A nanobody against an Aha1-like domain

The target is the Activator of Hsp90 ATPase homologue 1/2-like C-terminal domain-containing protein from Nitrososphaeraceae.

Target sequence: MIDKDYDIIKKDIVINASVDKVFSALIDPEQLTQWFPNVATIEPRVGGKIFFRFSKEVTKEKKAHDVIGTIINIIPNKELSHTWNFTTKPDYSKETIVTWRLDQIDKDKTKLTLVHSGFTNADRLQYDEHNEGWDWYVKRLENFVETDVNGSNE

Starting nanobody, numbered sequentially along the chain: QVQLVESGGGLVQAGGSLRLSCGASGTSFDPPLMGWYRQASGKQRELVASITYFGKTDYADSVKGRFTISRDNAKNTVYLQMNSLKPEDTAVYYCKATFFSGFVKTDYWGQGTQVTVSS

This is the structural model for those sequences.
Amino acid sequence: MIDKDYDIIKKDIVINASVDKVFSALIDPEQLTQWFPNVATIEPRVGGKIFFRFSKEVTKEKKAHDVIGTIINIIPNKELSHTWNFTTKPDYSKETIVTWRLDQIDKDKTKLTLVHSGFTNADRLQYDEHNEGWDWYVKRLENFVETDVNGSNE
Amino acid sequence: QVQLVESGGGLVQAGGSLRLSCGASGTSFDPPLMGWYRQASGKQRELVASITYFGKTDYADSVKGRFTISRDNAKNTVYLQMNSLKPEDTAVYYCKATFFSGFVKTDYWGQGTQVTVSS
């Protein structure tokens, strides 16, 4: 059993979009595949399952990478928390947790806080890759919700 | 297939300048990280400069203040402006692009371009 977290990844970003648009992008498979995995399924309820597949297009071994998870908590427009298990990387920790928190700044501006926890000292490569990758994917989320068709039309 | 093509190398006198370019092709995905490495004869390849998609840069101490990395995301092209060149900058310069498949990093390298700085 893994002890308490020794390392936490935390990302804060202000997104120029309403909280409901940002939250929808976290749970809607049709939106998820625009900024995050290439294939997404999600059962948006506590105990619901998550499956993400990331493309093999850029891998040298032509192998996709898969993540599975279980939703721990879901509070509409406020919080999504789920486990995070890379099934294609057997040496990675299987008990890490991703938590998304949304705080409405105003009707068209949301503070998003991402916390990824549960890493151990043995997970340094996993931690480093995820720290860099979250910078990339959180920025893609911001770009998606700020330029989404529903968000760009008035 | 992802391919990186470097250009802009050549022979230059000490104190001169060169601008290297590297374009990434063969994918619809943007590389989160691009950079330049160099390898002098008989030495290990070393980082010169890197730049993220969103503009964060990193430089080797030996080139700070003389070299500037930049990128054009619309073209997936990274540039290295090399000023105040010294003979010790002589090396083969390699472009690197890093992609994520999920959070797993995959690196691609160019073939390299020779930079020779004469005294």
């Amino acid at each position: 059993m893994i002890d308490k977290d020794y390392d936490i990844i935390k990302k804060d970003i202000v997104i120029n979009a309403s909280v409901d648009k940002v939250f929808s992008a976290l749970i809607d498979p049709e939106q998820l595949t625009q900024w995050f995995p290439n294939v997404a399924t999600i059962e948006p309820r506590v105990g619901g399952k998550i499956f993400f597949r990331f493309s093999k297009e850029v891998t040298k071994e032509k192998k996709a990478h898969d993540v599975i998870g279980t939703i721990i908590n879901i509070i509409p427009n406020k919080e999504l928390s789920h486990t995070w298990n890379f099934t294609t990387k057997p040496d990675y920790s299987k008990e890490t947790i991703v938590t998304w928190r949304l705080d409405q700044i105003d009707k068209d501006k949301t503070k998003l806080t991402l916390v990824h926890s549960g890493f151990t000292n043995a997970d340094r490569l996993q931690y480093d890759e995820h720290n860099e990758g979250w910078d990339w994917y959180v920025k893609r989320l911001e770009n998606f919700v700020e330029t989404d068709v529903n968000g760009s039309n008035e | 297939q992802v391919q990186l093509v470097e250009s802009g190398g050549g022979l230059v006198q000490a104190g001169g300048s060169l601008r290297l370019s590297c374009g990434a092709s063969g994918t619809s995905f943007d590389p989160p990280l691009m950079g330049w490495y160099r390898q002098a004869s008989g030495k290990q390849r070393e980082l010169v400069a890197s730049i993220t998609y969103f503009g964060k840069t990193d430089y080797a101490d030996s080139v700070k203040g003389r070299f500037t990395i930049s990128r054009d995301n619309a073209k997936n092209t990274v540039y290295l402006q090399m000023n105040s060149l010294k003979p010790e900058d002589t090396a083969v310069y390699y472009c690197k692009a890093t992609f994520f498949s999920g959070f797993v990093k995959t690196d691609y390298w160019g073939q390299g371009t020779q930079v020779t700085v004469s005294s």

All structures and outcomes here are computed predictions about the interface, not measurements.

Q: What happens when the nanobody's phenylalanine 29 changes to valine and phenylalanine 103 to methionine?

A: Predicted affinity rises, and this mutant becomes the baseline. In CDR1, Val29 keeps the target's Val58 and trades Ser55 for Glu57. In CDR3, Met103 occupies the same largely aromatic target pocket as the ring did, lined by Phe36, Trp84, Phe86, His130, Gly133, Trp134 and Tyr137. A flexible, nonpolar chain may fit it more comfortably, though either change could be responsible.

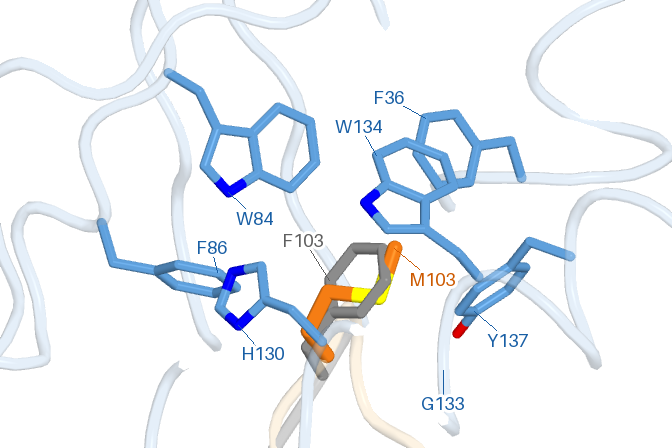
Phenylalanine 103 to methionine near the target's Phe36, Trp134 and Tyr137, with the old side chain gray, the new one orange and target residues blue. Throughout, dashed lines are the polar contacts of just the one model drawn; a bond that most other predictions lack is treated as absent in the text.

Q: What about tyrosine 108 to histidine in CDR3?

A: The change is predicted to be neutral, so the baseline stays. His108 still hydrogen-bonds to the backbone of the target's Val58 but loses tyrosine's packing against Val58 and Lys60. A new bond from the nanobody's Thr106 to that backbone may compensate.

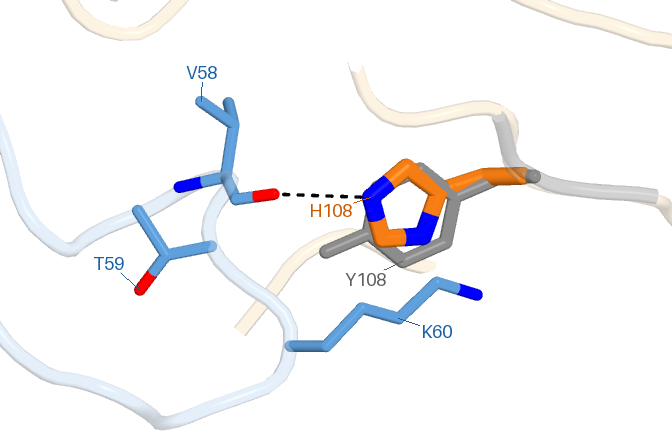
Tyrosine 108 to histidine beside the target's Val58, Thr59 and Lys60.

Q: How does phenylalanine 100 to proline fare in CDR3?

A: Predicted affinity falls sharply, and no reliable complex emerges. Phe100 lies against the target's Glu132, Gly133, Trp136 and Tyr137, with a backbone hydrogen bond to Tyr137. Proline probably covers too little of this helix and may distort the loop.

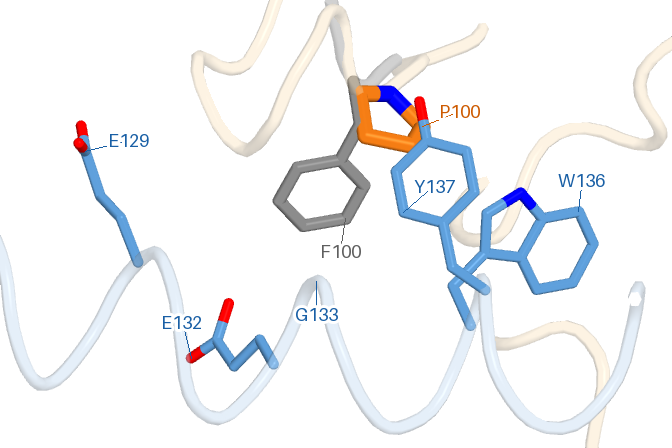
Phenylalanine 100 to proline near the target's Glu132, Gly133, Trp136 and Tyr137.

Q: What comes of tyrosine 53 to leucine in CDR2 with lysine 105 to arginine in CDR3?

A: The mutant underperforms in silico. Leu53 still touches the target's Trp136. Arg105 keeps the salt bridge to the target's Glu132 and adds a backbone hydrogen bond to Glu129, but loses its packing against Glu132. These modest shifts do not clearly explain the drop.

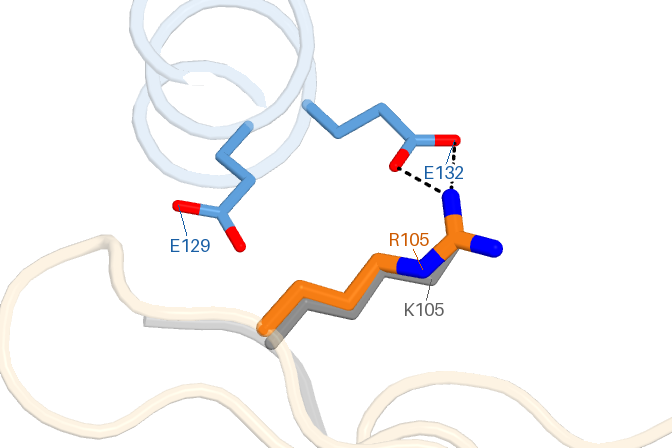
Lysine 105 to arginine beside the target's Glu129 and Glu132.

Q: What if phenylalanines 54 and 100 both change to leucine?

A: The pair is predicted to impair binding. In CDR2, Leu54 keeps the target's Lys139 but gives up Trp136 and Asn143, while Leu100 retains only Trp136. Broad rings seem to cover this helix better, although the cost cannot be divided between the two positions.

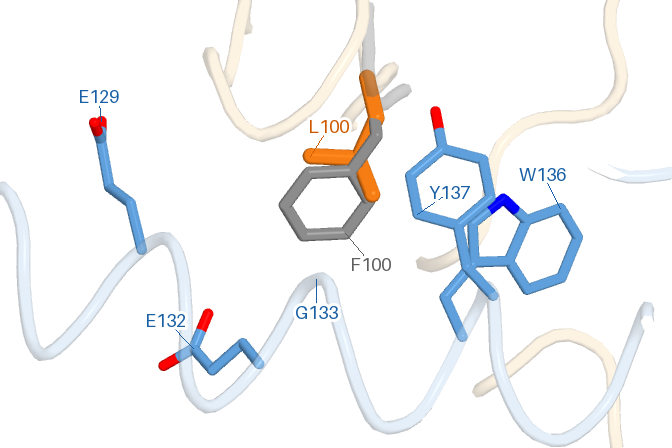
Phenylalanine 100 to leucine near the target's Glu132, Gly133, Trp136 and Tyr137.

Q: What does serine 28 to threonine do in CDR1?

A: Predicted affinity holds about level, and serine stays. Both residues hydrogen-bond to the target's Glu57 through backbone and side chain. Threonine preserves the hydroxyl, and its extra methyl finds no new partner.

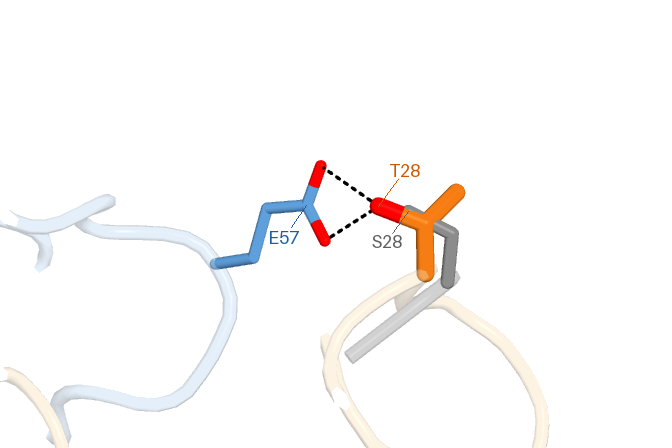
Serine 28 to threonine beside the target's Glu57.

Q: What about methionine 103 to tyrosine?

A: The mutant comes out far behind in the prediction, with no dependable placement on the target. The target pocket around Phe36, Trp134 and Tyr137 accepts phenylalanine in the starting design, so the likely trouble is tyrosine's hydroxyl, which adds length and polarity in a greasy space.

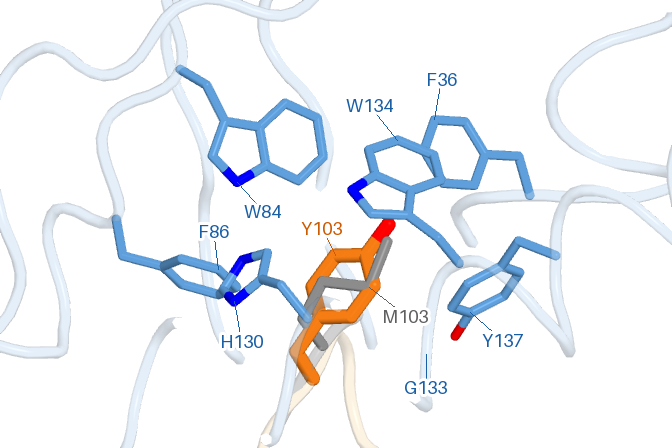
Methionine 103 to tyrosine among the target's Phe36, Trp84, Phe86, Trp134 and Tyr137.

Q: How do phenylalanine 100 to tryptophan and threonine 106 to tyrosine fare together?

A: They are predicted to improve binding, and both enter the baseline. Trp100 covers much the same target helix as phenylalanine and keeps the backbone bond to Tyr137. In CDR3, Thr106 touches only the target's Lys60, whereas Tyr106 lies along Thr59, Lys60 and Glu61 and hydrogen-bonds to Glu61 and His65. That wider reach is a plausible source of the gain, but neither change is tested alone.

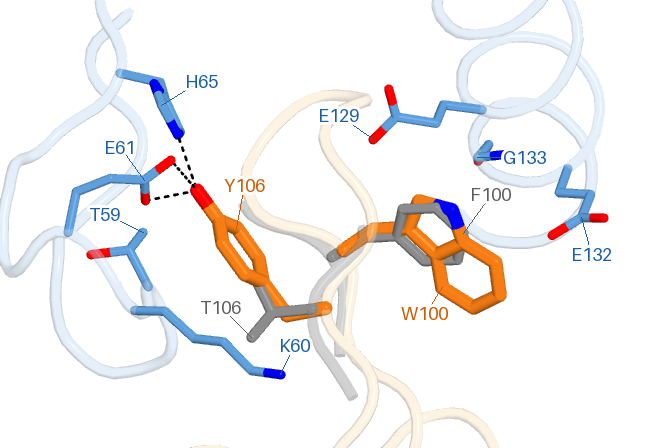
Phenylalanine 100 to tryptophan and threonine 106 to tyrosine, with the target's Lys60, Glu61, His65, Glu132 and Gly133.

Q: What follows from proline 32 to valine in CDR1?

A: The predicted effect is neutral, and the baseline is unchanged. Valine touches the target's Trp136 as proline does. The nanobody's Asp30 gains a salt bridge to the target's Arg140, but its Trp100 loses the bond to Tyr137, so the shifts may cancel.

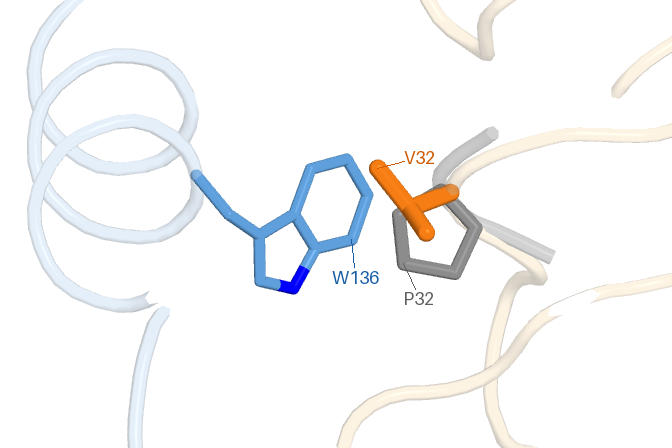
Proline 32 to valine beside the target's Trp136.

Q: What about aspartate 107 to glutamine in CDR3?

A: The mutant ties with the baseline in silico and is not kept. Either residue bonds to the target's Lys60 through its own backbone, which probably explains why losing the charge matters little.

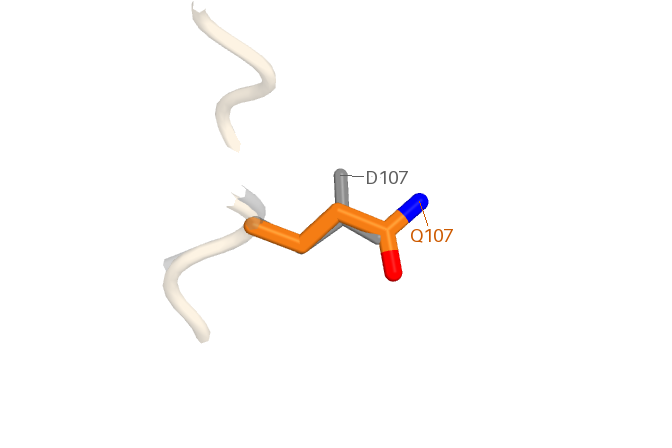
Aspartate 107 to glutamine, with no target residue near enough to draw.

Q: What happens with phenylalanine 54 to arginine and methionine 103 to asparagine?

A: The combination is predicted to be strongly deleterious, and the model cannot place the nanobody with confidence. Phe54 rests against the target's Trp136, Lys139, Arg140 and Asn143, so arginine would bring positive charge to an already positive patch. Asparagine would put a short, polar amide in the target's aromatic pocket. Either could be enough.

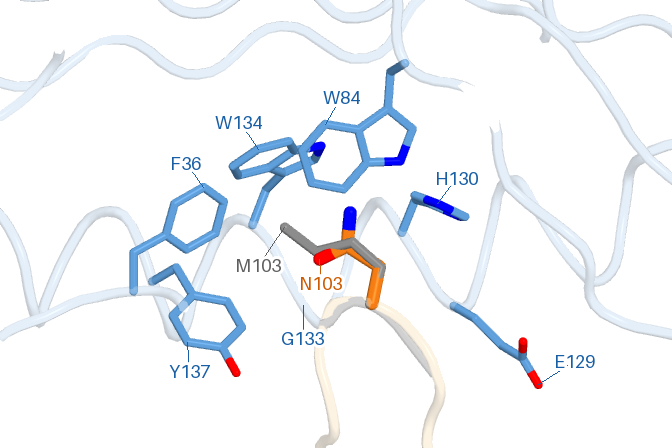
Methionine 103 to asparagine near the target's Phe36, His130, Trp134 and Tyr137.

Q: How does proline 32 to alanine fare?

A: This mutant outperforms the baseline in silico and replaces it. Ala32 still meets the target's Trp136. Elsewhere, the nanobody's Trp100 gains packing against Glu129 and Tyr137, and its Thr27 against Val58. Since valine brings no predicted gain, removing proline seems insufficient, and alanine's small size may let the loops settle closer.

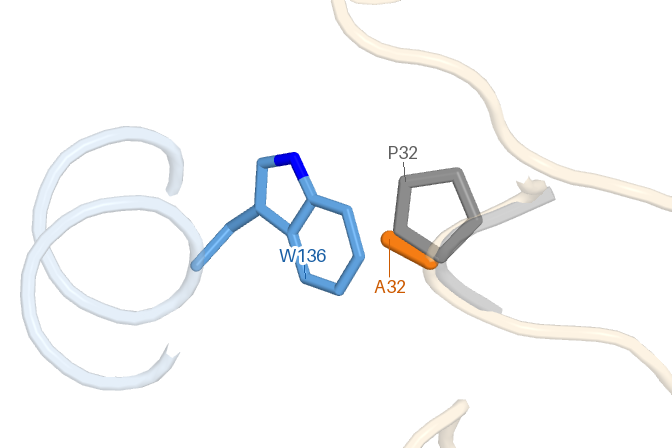
Proline 32 to alanine beside the target's Trp136.

Q: What comes of threonine 27 to isoleucine in CDR1 with tyrosine 106 to phenylalanine?

A: Predicted affinity drops steeply, leaving no trustworthy bound arrangement. Each change removes a hydroxyl: Thr27 hydrogen-bonds to the target's Glu57, and Tyr106 to Glu61 and His65. This charged target loop seems to favor polar partners, though the two effects cannot be separated.

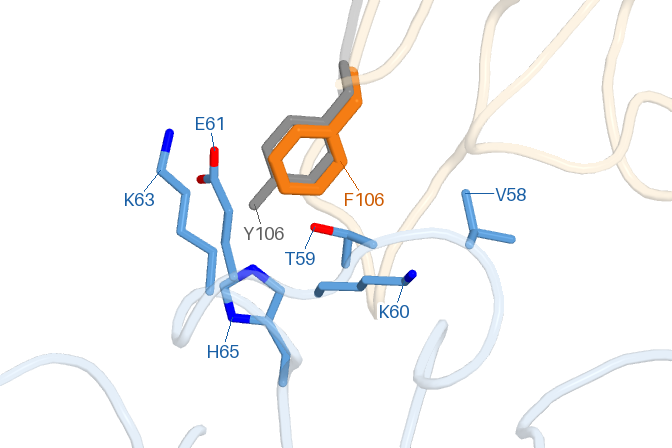
Tyrosine 106 to phenylalanine near the target's Lys60, Glu61 and His65.

Q: What about threonine 27 to phenylalanine with phenylalanine 54 to glutamine?

A: The changes are predicted to impair binding severely. Neither new residue holds a consistent contact, so the target's Glu57 and Val58 lose one partner and the patch around Trp136 loses another. The nanobody's Ser28 also lets go of Glu57. Bulk at 27, the missing ring at 54, or both may shift the nanobody out of place.

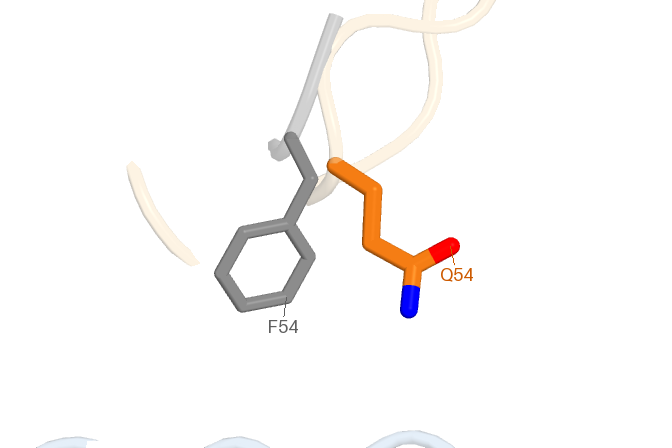
Phenylalanine 54 to glutamine, with the old nanobody laid onto the new pose and no target residue near enough to draw.

Q: What if lysine 56 changes to isoleucine in CDR2 and tyrosine 106 to serine?

A: The mutant comes out behind in the prediction. Position 56 has no lasting target contact either way. Ser106 bonds to the backbone of the target's Val58 but loses tyrosine's packing along the loop and its bonds to Glu61 and His65. Serine's short reach is the likelier cause.

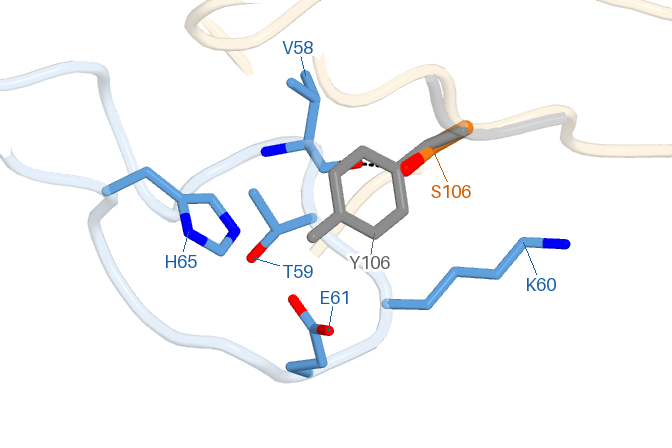
Tyrosine 106 to serine near the target's Val58, Lys60, Glu61 and His65.

Q: How do methionine 103 to phenylalanine and tyrosine 106 to threonine fare?

A: Restoring these starting residues lowers predicted affinity. Phe103 fills the same target pocket and also touches Glu129, while Thr106 keeps only the target's Lys60. The nanobody's Trp100 also loses its packing against Glu129 and Tyr137. The result fits a preference for tyrosine at 106 without isolating it.

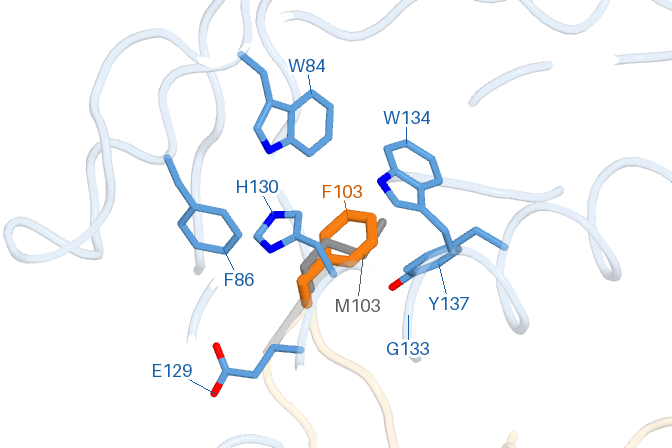
Methionine 103 to phenylalanine among the target's Trp84, Phe86, Trp134 and Tyr137.

The best design overall is the baseline carrying Val29, Ala32, Trp100, Met103 and Tyr106. Its interface is modelled with confidence, and it is predicted to bind far better than the starting nanobody.

Final sequence: QVQLVESGGGLVQAGGSLRLSCGASGTSVDPALMGWYRQASGKQRELVASITYFGKTDYADSVKGRFTISRDNAKNTVYLQMNSLKPEDTAVYYCKATFWSGMVKYDYWGQGTQVTVSS

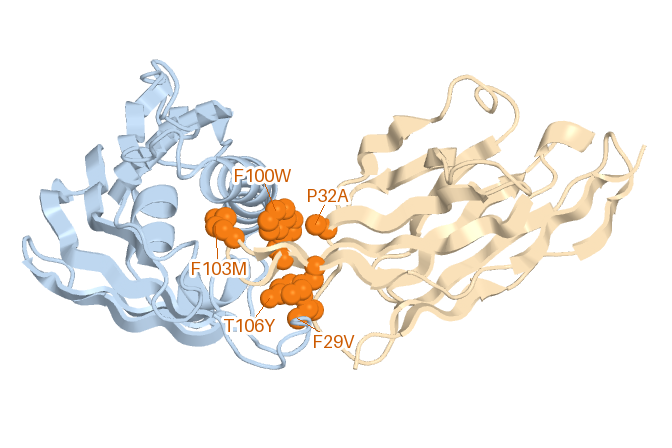
The whole final complex, with the target pale blue, the nanobody pale orange and side chains that differ from the start as orange spheres.

For this target, the predictions favor a nonpolar side chain at nanobody position 103, with methionine in the best design, to fill the pocket around the target's Phe36, Trp134 and Tyr137. Along the helix bearing the target's Trp136, they favor aromatic rings at nanobody positions 54 and 100 and a small alanine at 32. The target loop from Glu57 to Glu61 appears to want hydrogen-bonding partners: small hydroxyl residues at nanobody positions 27 and 28, and a tyrosine at 106 that also reaches the target's His65. Nanobody Lys105 supplies a positive charge for the target's Glu132, while 107 and 108 tolerate the substitutions tried.

The predictions disfavor polar groups at 103 and proline at 100. With less certainty, because the changes come in pairs, they also disfavor losing the ring at 54 or 100, putting hydrophobic bulk at 27, and shortening Tyr106 or removing its hydroxyl.